A phenylalanine sits on a helix of our target, a urease-associated protein, offering its flat, greasy ring to a binder. Our binder is a nanobody, and we will edit it, comparing each variant with the best design so far, the baseline. All the structures and binding effects you will meet come from computation rather than measurement.

Here is the target: MLELRPSCEGCGKSLPPNASDAMICTYECTFCEVCAFTRLRNVCPNCGGNFQHRPIRTRAQLEKHPAGATSHPVSIDEASHARFFERYRDTPPGER

And here is the starting nanobody: QVQLQESGGGLVQAGGSLRLSCAASGTGYRYIYTGWYRQAPGKEREFVAAIFERGNIHYADSVKGRFTISRDNAKNTVYLQMNSLKPEDTAVYYCAVLAMDYRTGITRLYWGQGTQVTVSS

We number straight along each chain, without an antibody scheme. That phenylalanine is the target's F37, with helical neighbors E33, V34 and T38. Target loops supply the rest of the site, including S20, D21, R41, N42, H53 and the stretch from R89 to P93.

## Two threonines

We begin in the nanobody's CDR3 with T104M and T107Q. T104 grazes the target's P92 and P93, while T107 packs against and hydrogen-bonds to its N42.

The binder bearing both edits is predicted to stick less well than the baseline. No reliable pose emerges. Longer side chains may be hard to accommodate here, but we cannot separate the two edits.

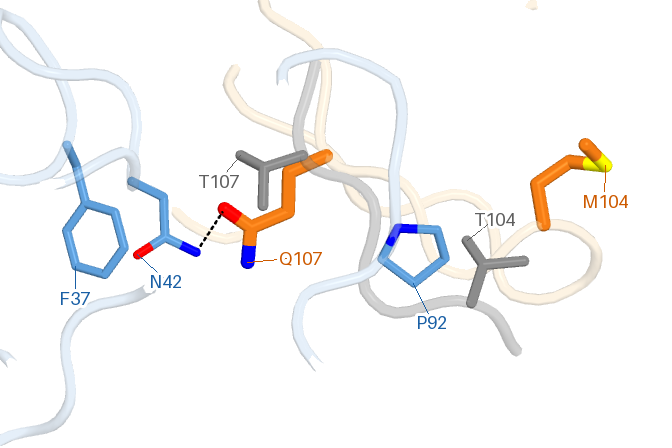
T104M and T107Q near target F37, N42 and P92, with old side chains gray, new ones orange and target residues blue. These views use one predicted model apiece and draw its polar contacts as dashes; a bond that most other predictions lack is treated as absent in the text.

## Positions 52, 54 and 105

Now take F52Q, R54I and G105S. In CDR2, F52 lies against the target's E33, V34 and F37, and R54 touches and hydrogen-bonds to its H53. G105, in CDR3, brushes target P93.

In silico, the trio should lower affinity sharply, and the binder's placement becomes uncertain. Losing an aromatic ring from the helix face is a plausible cause, though any of the three could contribute.

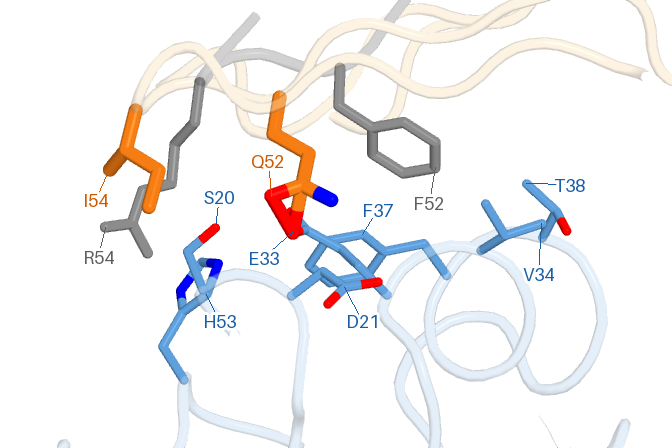
F52Q and R54I around target E33, V34, F37 and H53.

## An isoleucine and an arginine

Next come I32Y and R108H. I32, in CDR1, rests on the target's F37, and R108, in CDR3, forms a salt bridge with its D90.

This variant is predicted to be affinity-enhancing and becomes the baseline. Y32 stays on F37 and adds a hydrogen bond to target N42, while H108 only skims D90. Elsewhere, binder F52 gains target T38, binder L98 gains target R41, and binder N56 bonds to target S20. Binder T107 and I106 give up their holds on target N42 and T91, respectively. A better seat on the helix may outweigh the lost salt bridge.

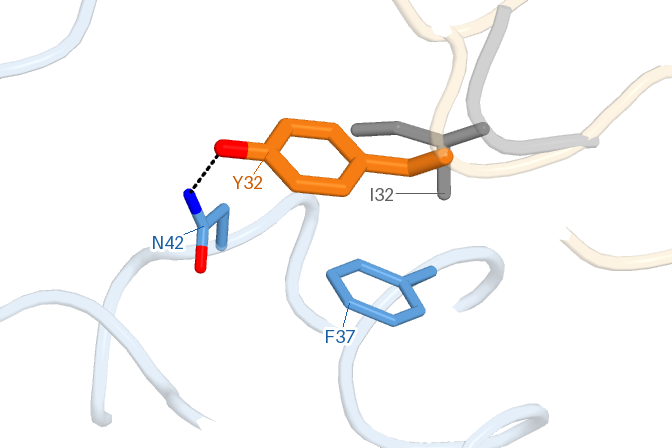
I32Y beside target F37 and N42.

## Position 104 alone

What about T104F? This binder threonine makes only glancing contact with the target's P92.

The variant's predicted grip is far looser than before, with no dependable pose. Both larger residues tried here appear in weaker designs, so a lightly touching side chain may still have little room to grow.

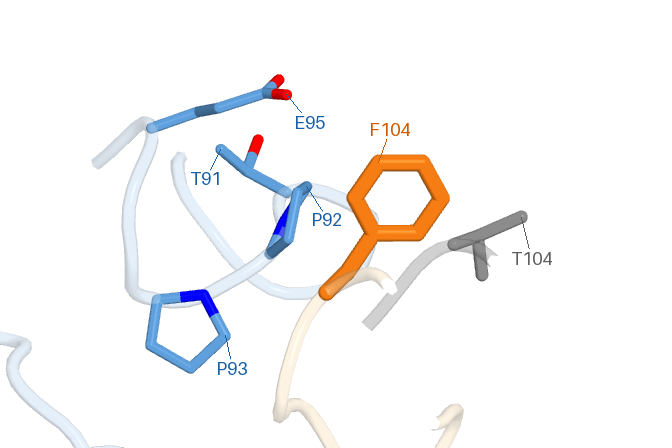
T104F laid onto the baseline's pose, near target T91, P92, P93 and E95.

## A tyrosine and an asparagine

Here we pair Y32L with N56D. Y32 touches the target's F37 and bonds to its N42. N56, in CDR2, hydrogen-bonds to target S20 and E33.

This binder is expected to stick less well than the baseline. L32 keeps F37 but cannot make the side-chain bond, and D56 puts a negative charge near the target's acidic D21 and E33. Either could hurt, despite binder I106 regaining target T91.

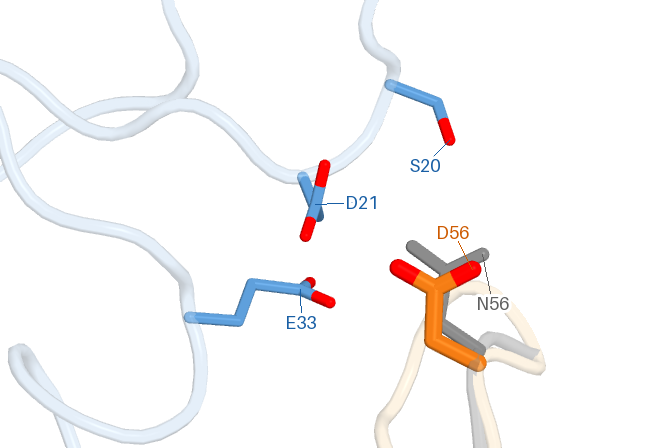
N56D among target S20, D21 and E33.

## Position 33

Consider Y33N. The nanobody's Y33, in CDR1, lies across the target's F37 and T38.

In silico, this edit should cut affinity substantially. We get no trustworthy pose, but a small amide probably cannot replace the broad packing surface of a ring.

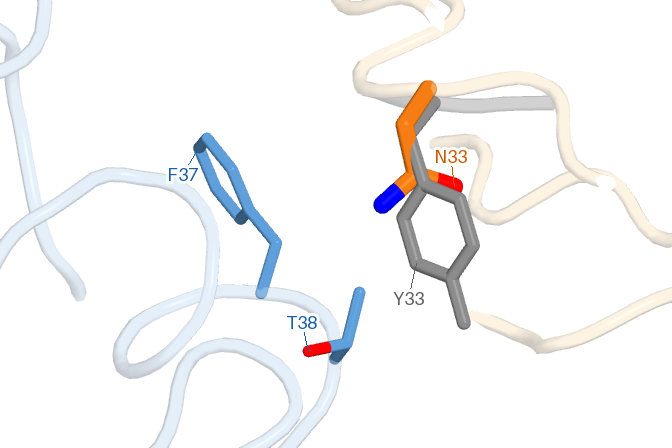
Y33N next to target F37 and T38.

## Position 109

With L109Q, we change a CDR3 leucine that leans on the target's R41.

The prediction marks this variant as affinity-enhancing, so we carry it forward. Q109 leans on R41 too, and the contacts do not explain the gain. Perhaps a polar amide is more comfortable than leucine beside a charged group.

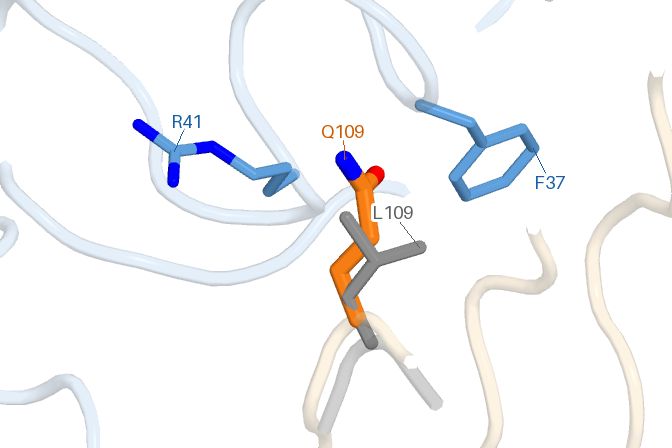
L109Q with target F37 and R41.

## Position 54

Now try R54S. In this baseline, the binder's arginine simply packs against target H53.

The modelled grip is about as tight as before, and the baseline stands. S54 leaves H53 and hydrogen-bonds to target E33, apparently an even trade.

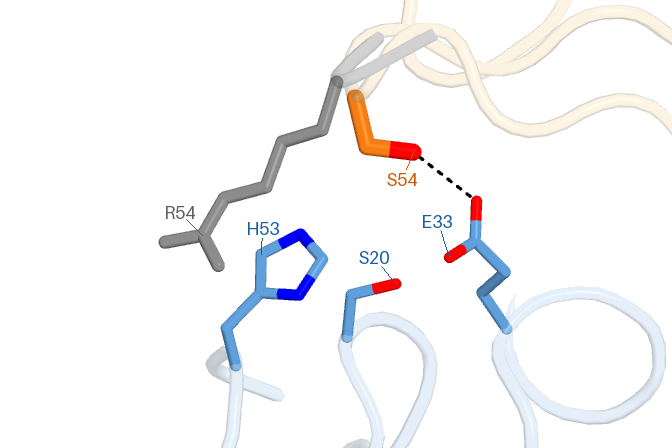
R54S near target S20, E33 and H53.

## Arginine at 33

Y33R again replaces the binder ring that covers the target's F37 and T38.

The binder bearing it is predicted to stick far less well, and its pose is unresolved. Arginine is large, so size alone seems insufficient. Together with asparagine, it suggests this spot prefers a flat, largely nonpolar side chain.

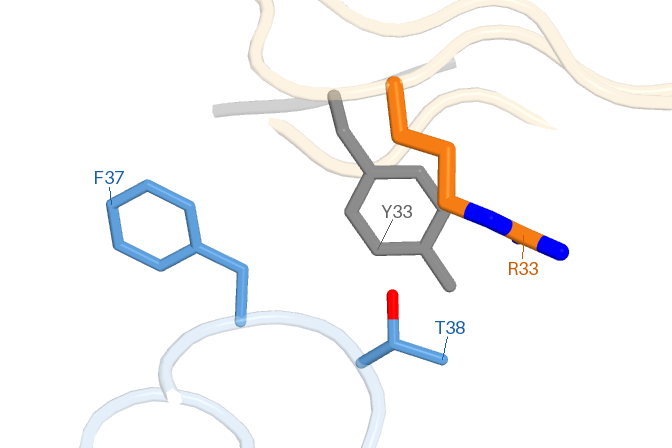
Y33R beside target F37 and T38.

## Position 32 alone

Y32I restores the starting residue. In the current model, Y32 packs on target F37, without a steady bond to N42.

In silico, the reversal should lower affinity greatly. I32 still reaches F37, but the pose shifts. Binder Y33 and F52 both lose F37, and F52 loses T38, while binder M100 moves onto target F37 and N42. I infer that tyrosine helps position its neighbors on the helix.

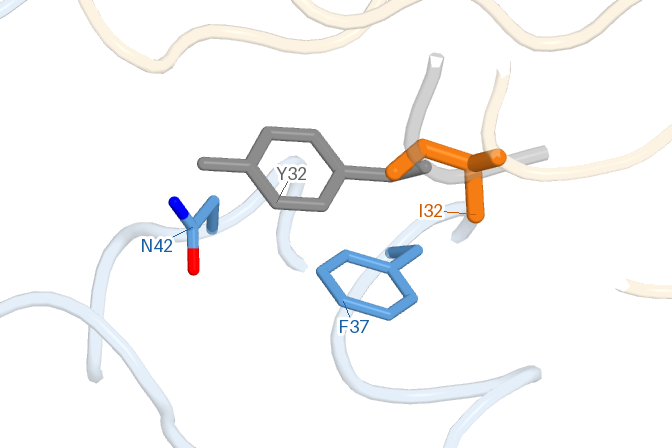
Y32I with target F37 and N42.

## Positions 29 and 54

We now combine Y29L with R54S. Y29, in CDR1, has no consistent contact with the target, and R54 rests against target H53.

The pair is computed to be affinity-lowering. S54 bonds to target E33, and the binder's Y32 and E53 gain bonds to target N42 and H53, respectively. L29 makes no lasting contact, so the interface leaves the loss unexplained. Since R54S alone is neutral, suspicion falls on Y29L, perhaps through the shape of CDR1.

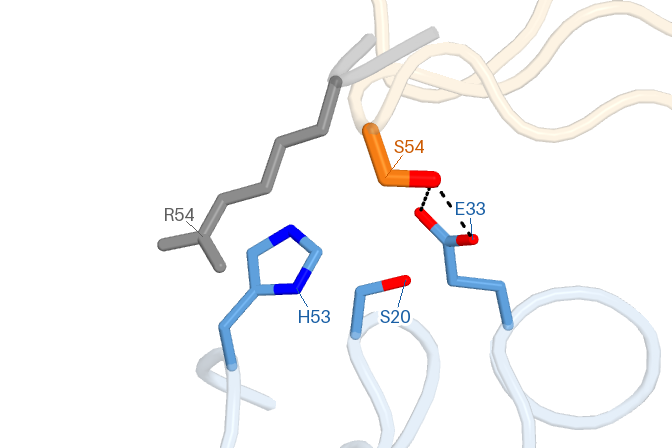
R54S alongside target S20, E33 and H53.

## Positions 32 and 98

Next are Y32F and L98E. Y32 sits on the target's F37, and L98, in CDR3, spans its F37 and R41.

The predicted grip is much looser. F32 retains F37, whereas E98 loses it while forming a salt bridge with R41. Binder F52 also slips off target T38, and binder H108 loses a hydrogen bond that the baseline makes to target D90. Charge may be a poor substitute for nonpolar packing here, though the missing tyrosine hydroxyl could matter too.

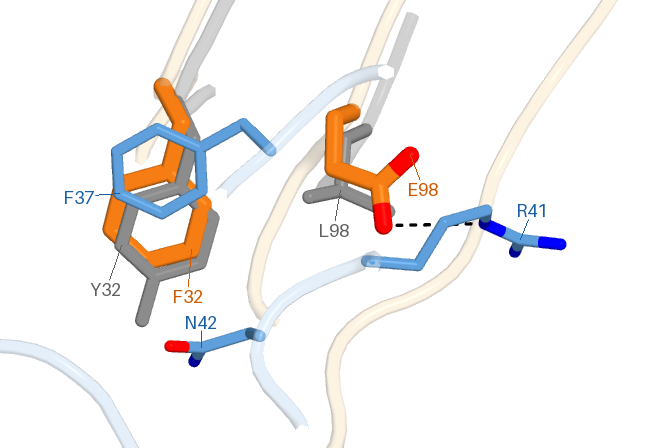
L98E and Y32F around target F37, R41 and N42.

## Positions 54, 106 and 107

Take R54S together with I106V and T107S. R54 contacts target H53. In CDR3, I106 packs against target D90 and P92, and T107 grazes target N42 and R89.

This binder is predicted to stick better and becomes our baseline. S54 bonds to target E33, V106 keeps only D90, and S107 just brushes R89. With R54S neutral alone, the smaller CDR3 side chains may be easing the fit, but neither is tested separately.

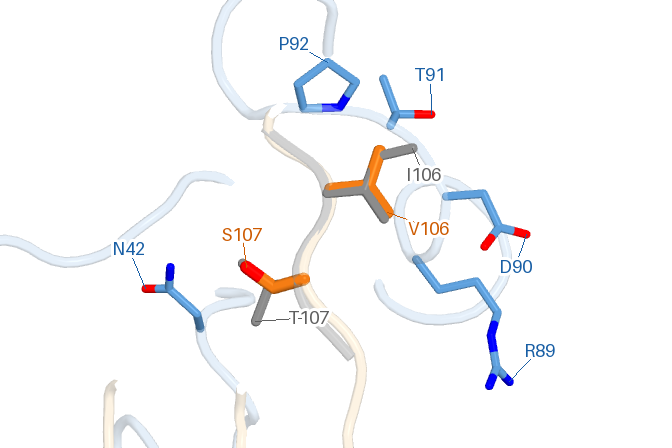
I106V and T107S near target N42, R89, D90 and P92.

## Two acids

Now we introduce V106E and Q109D. V106 rests on the target's D90, and Q109 on its R41.

In silico, these edits should lower affinity steeply. D109 forms a salt bridge with R41, but E106 presses one negative charge against another at D90. That repulsion is a likely culprit, although the pairing prevents a firm verdict.

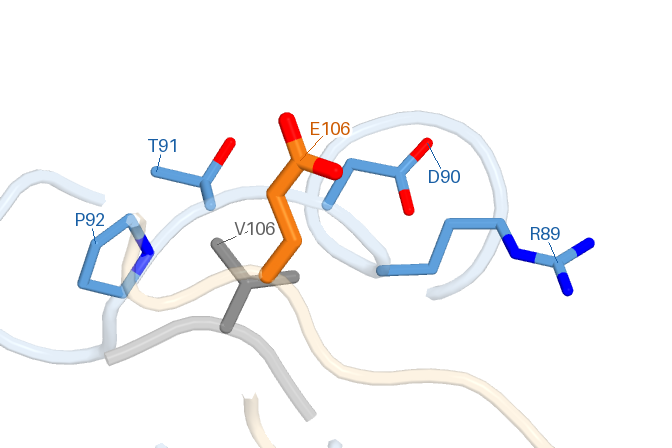
V106E facing target R89, D90, T91 and P92.

## Histidine at 106

V106H changes only the binder valine that touches target D90.

This variant is predicted to be strongly affinity-lowering. Yet H106 packs on target D90 and P92 and hydrogen-bonds to the backbone of D90. The contacts alone give no explanation. Considering glutamate as well, this position may favor a compact aliphatic side chain over a polar one.

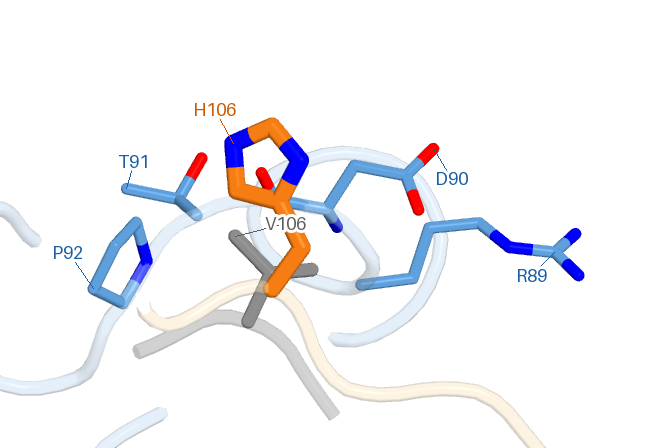
V106H against target R89, D90, T91 and P92.

## A hydroxyl at 52

F52Y adds one hydroxyl to the binder ring that contacts the target's E33, V34, F37 and T38.

The computed grip is far looser than before. Y52 keeps the first three contacts and hydrogen-bonds to T38. However, binder N56 loses its bond to target S20, and binder E53, while bonding to target H53, comes close to the like-charged target E33. The hydroxyl seems to nudge CDR2 into a less favorable arrangement.

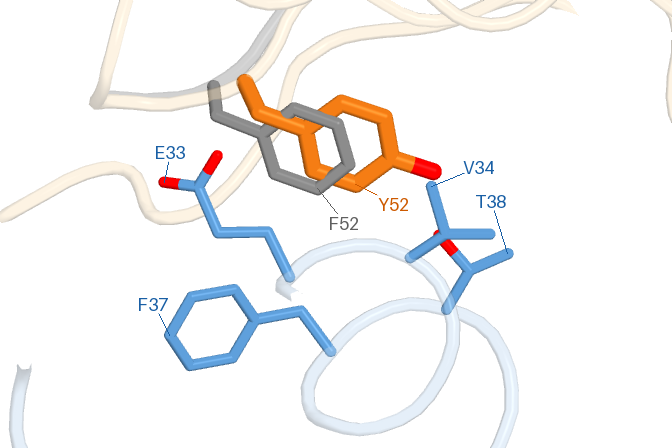
F52Y over target E33, V34, F37 and T38.

## Positions 32, 33 and 108

Here we make Y32F, Y33S and H108Y. Both binder tyrosines touch target F37, Y33 also covers target T38, and H108 hydrogen-bonds to target D90.

The binder bearing all three is expected to stick far less well. The pose moves: F32 holds F37, S33 has no stable partner, and Y108 turns to target R41. Binder F52 loses F37 and T38, and binder L98 loses R41. Removing the ring at 33 fits the earlier losses there, though the other edits may share responsibility.

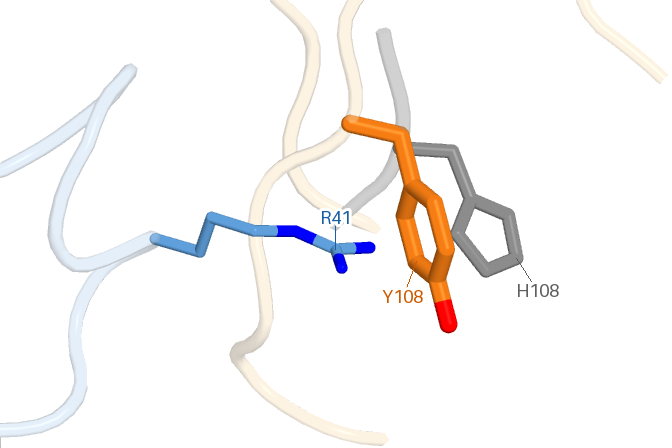
H108Y near target R41, with the old binder laid onto the new pose.

## What this target wants

The best design carries I32Y, R54S, I106V, T107S, R108H and L109Q. It has a confidently modelled interface and is predicted to bind far better than the start.

Here is its sequence: QVQLQESGGGLVQAGGSLRLSCAASGTGYRYYYTGWYRQAPGKEREFVAAIFESGNIHYADSVKGRFTISRDNAKNTVYLQMNSLKPEDTAVYYCAVLAMDYRTGVSHQYWGQGTQVTVSS

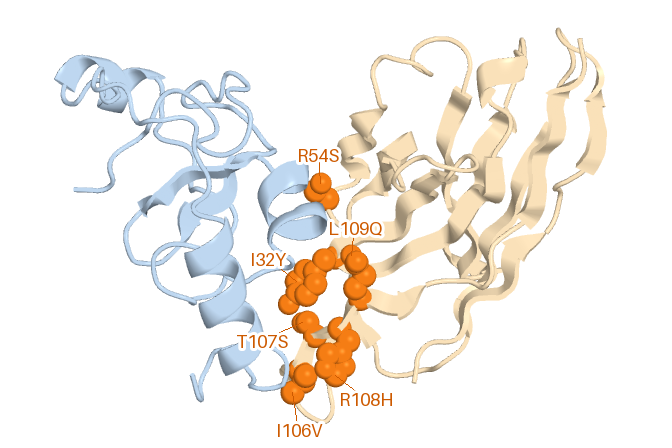
The final complex, with the target pale blue, the binder pale orange and side chains that differ from the start as orange spheres.

The predictions favor surrounding the target's F37 with binder rings, Y32, Y33 and F52, backed by nonpolar L98, with H58 on target V34. Polar replacements for Y33, isoleucine at 32 and even a hydroxyl on F52 are strongly disfavored.

Around that core, they favor polar side chains without a fixed charge: binder N56 bonding to target S20 and E33, H108 to target D90, and Q109 beside target R41. Binder position 54 accepts serine or arginine. Along the target's R89 to P93 loop, the best design uses small residues, T104, V106 and S107.

The predictions argue against bulk at binder position 104, histidine at 106, and acids facing the target's D21, E33 or D90. Above all, they favor preserving the packing on F37, since a new hydrogen bond or salt bridge is no guarantee of a better design.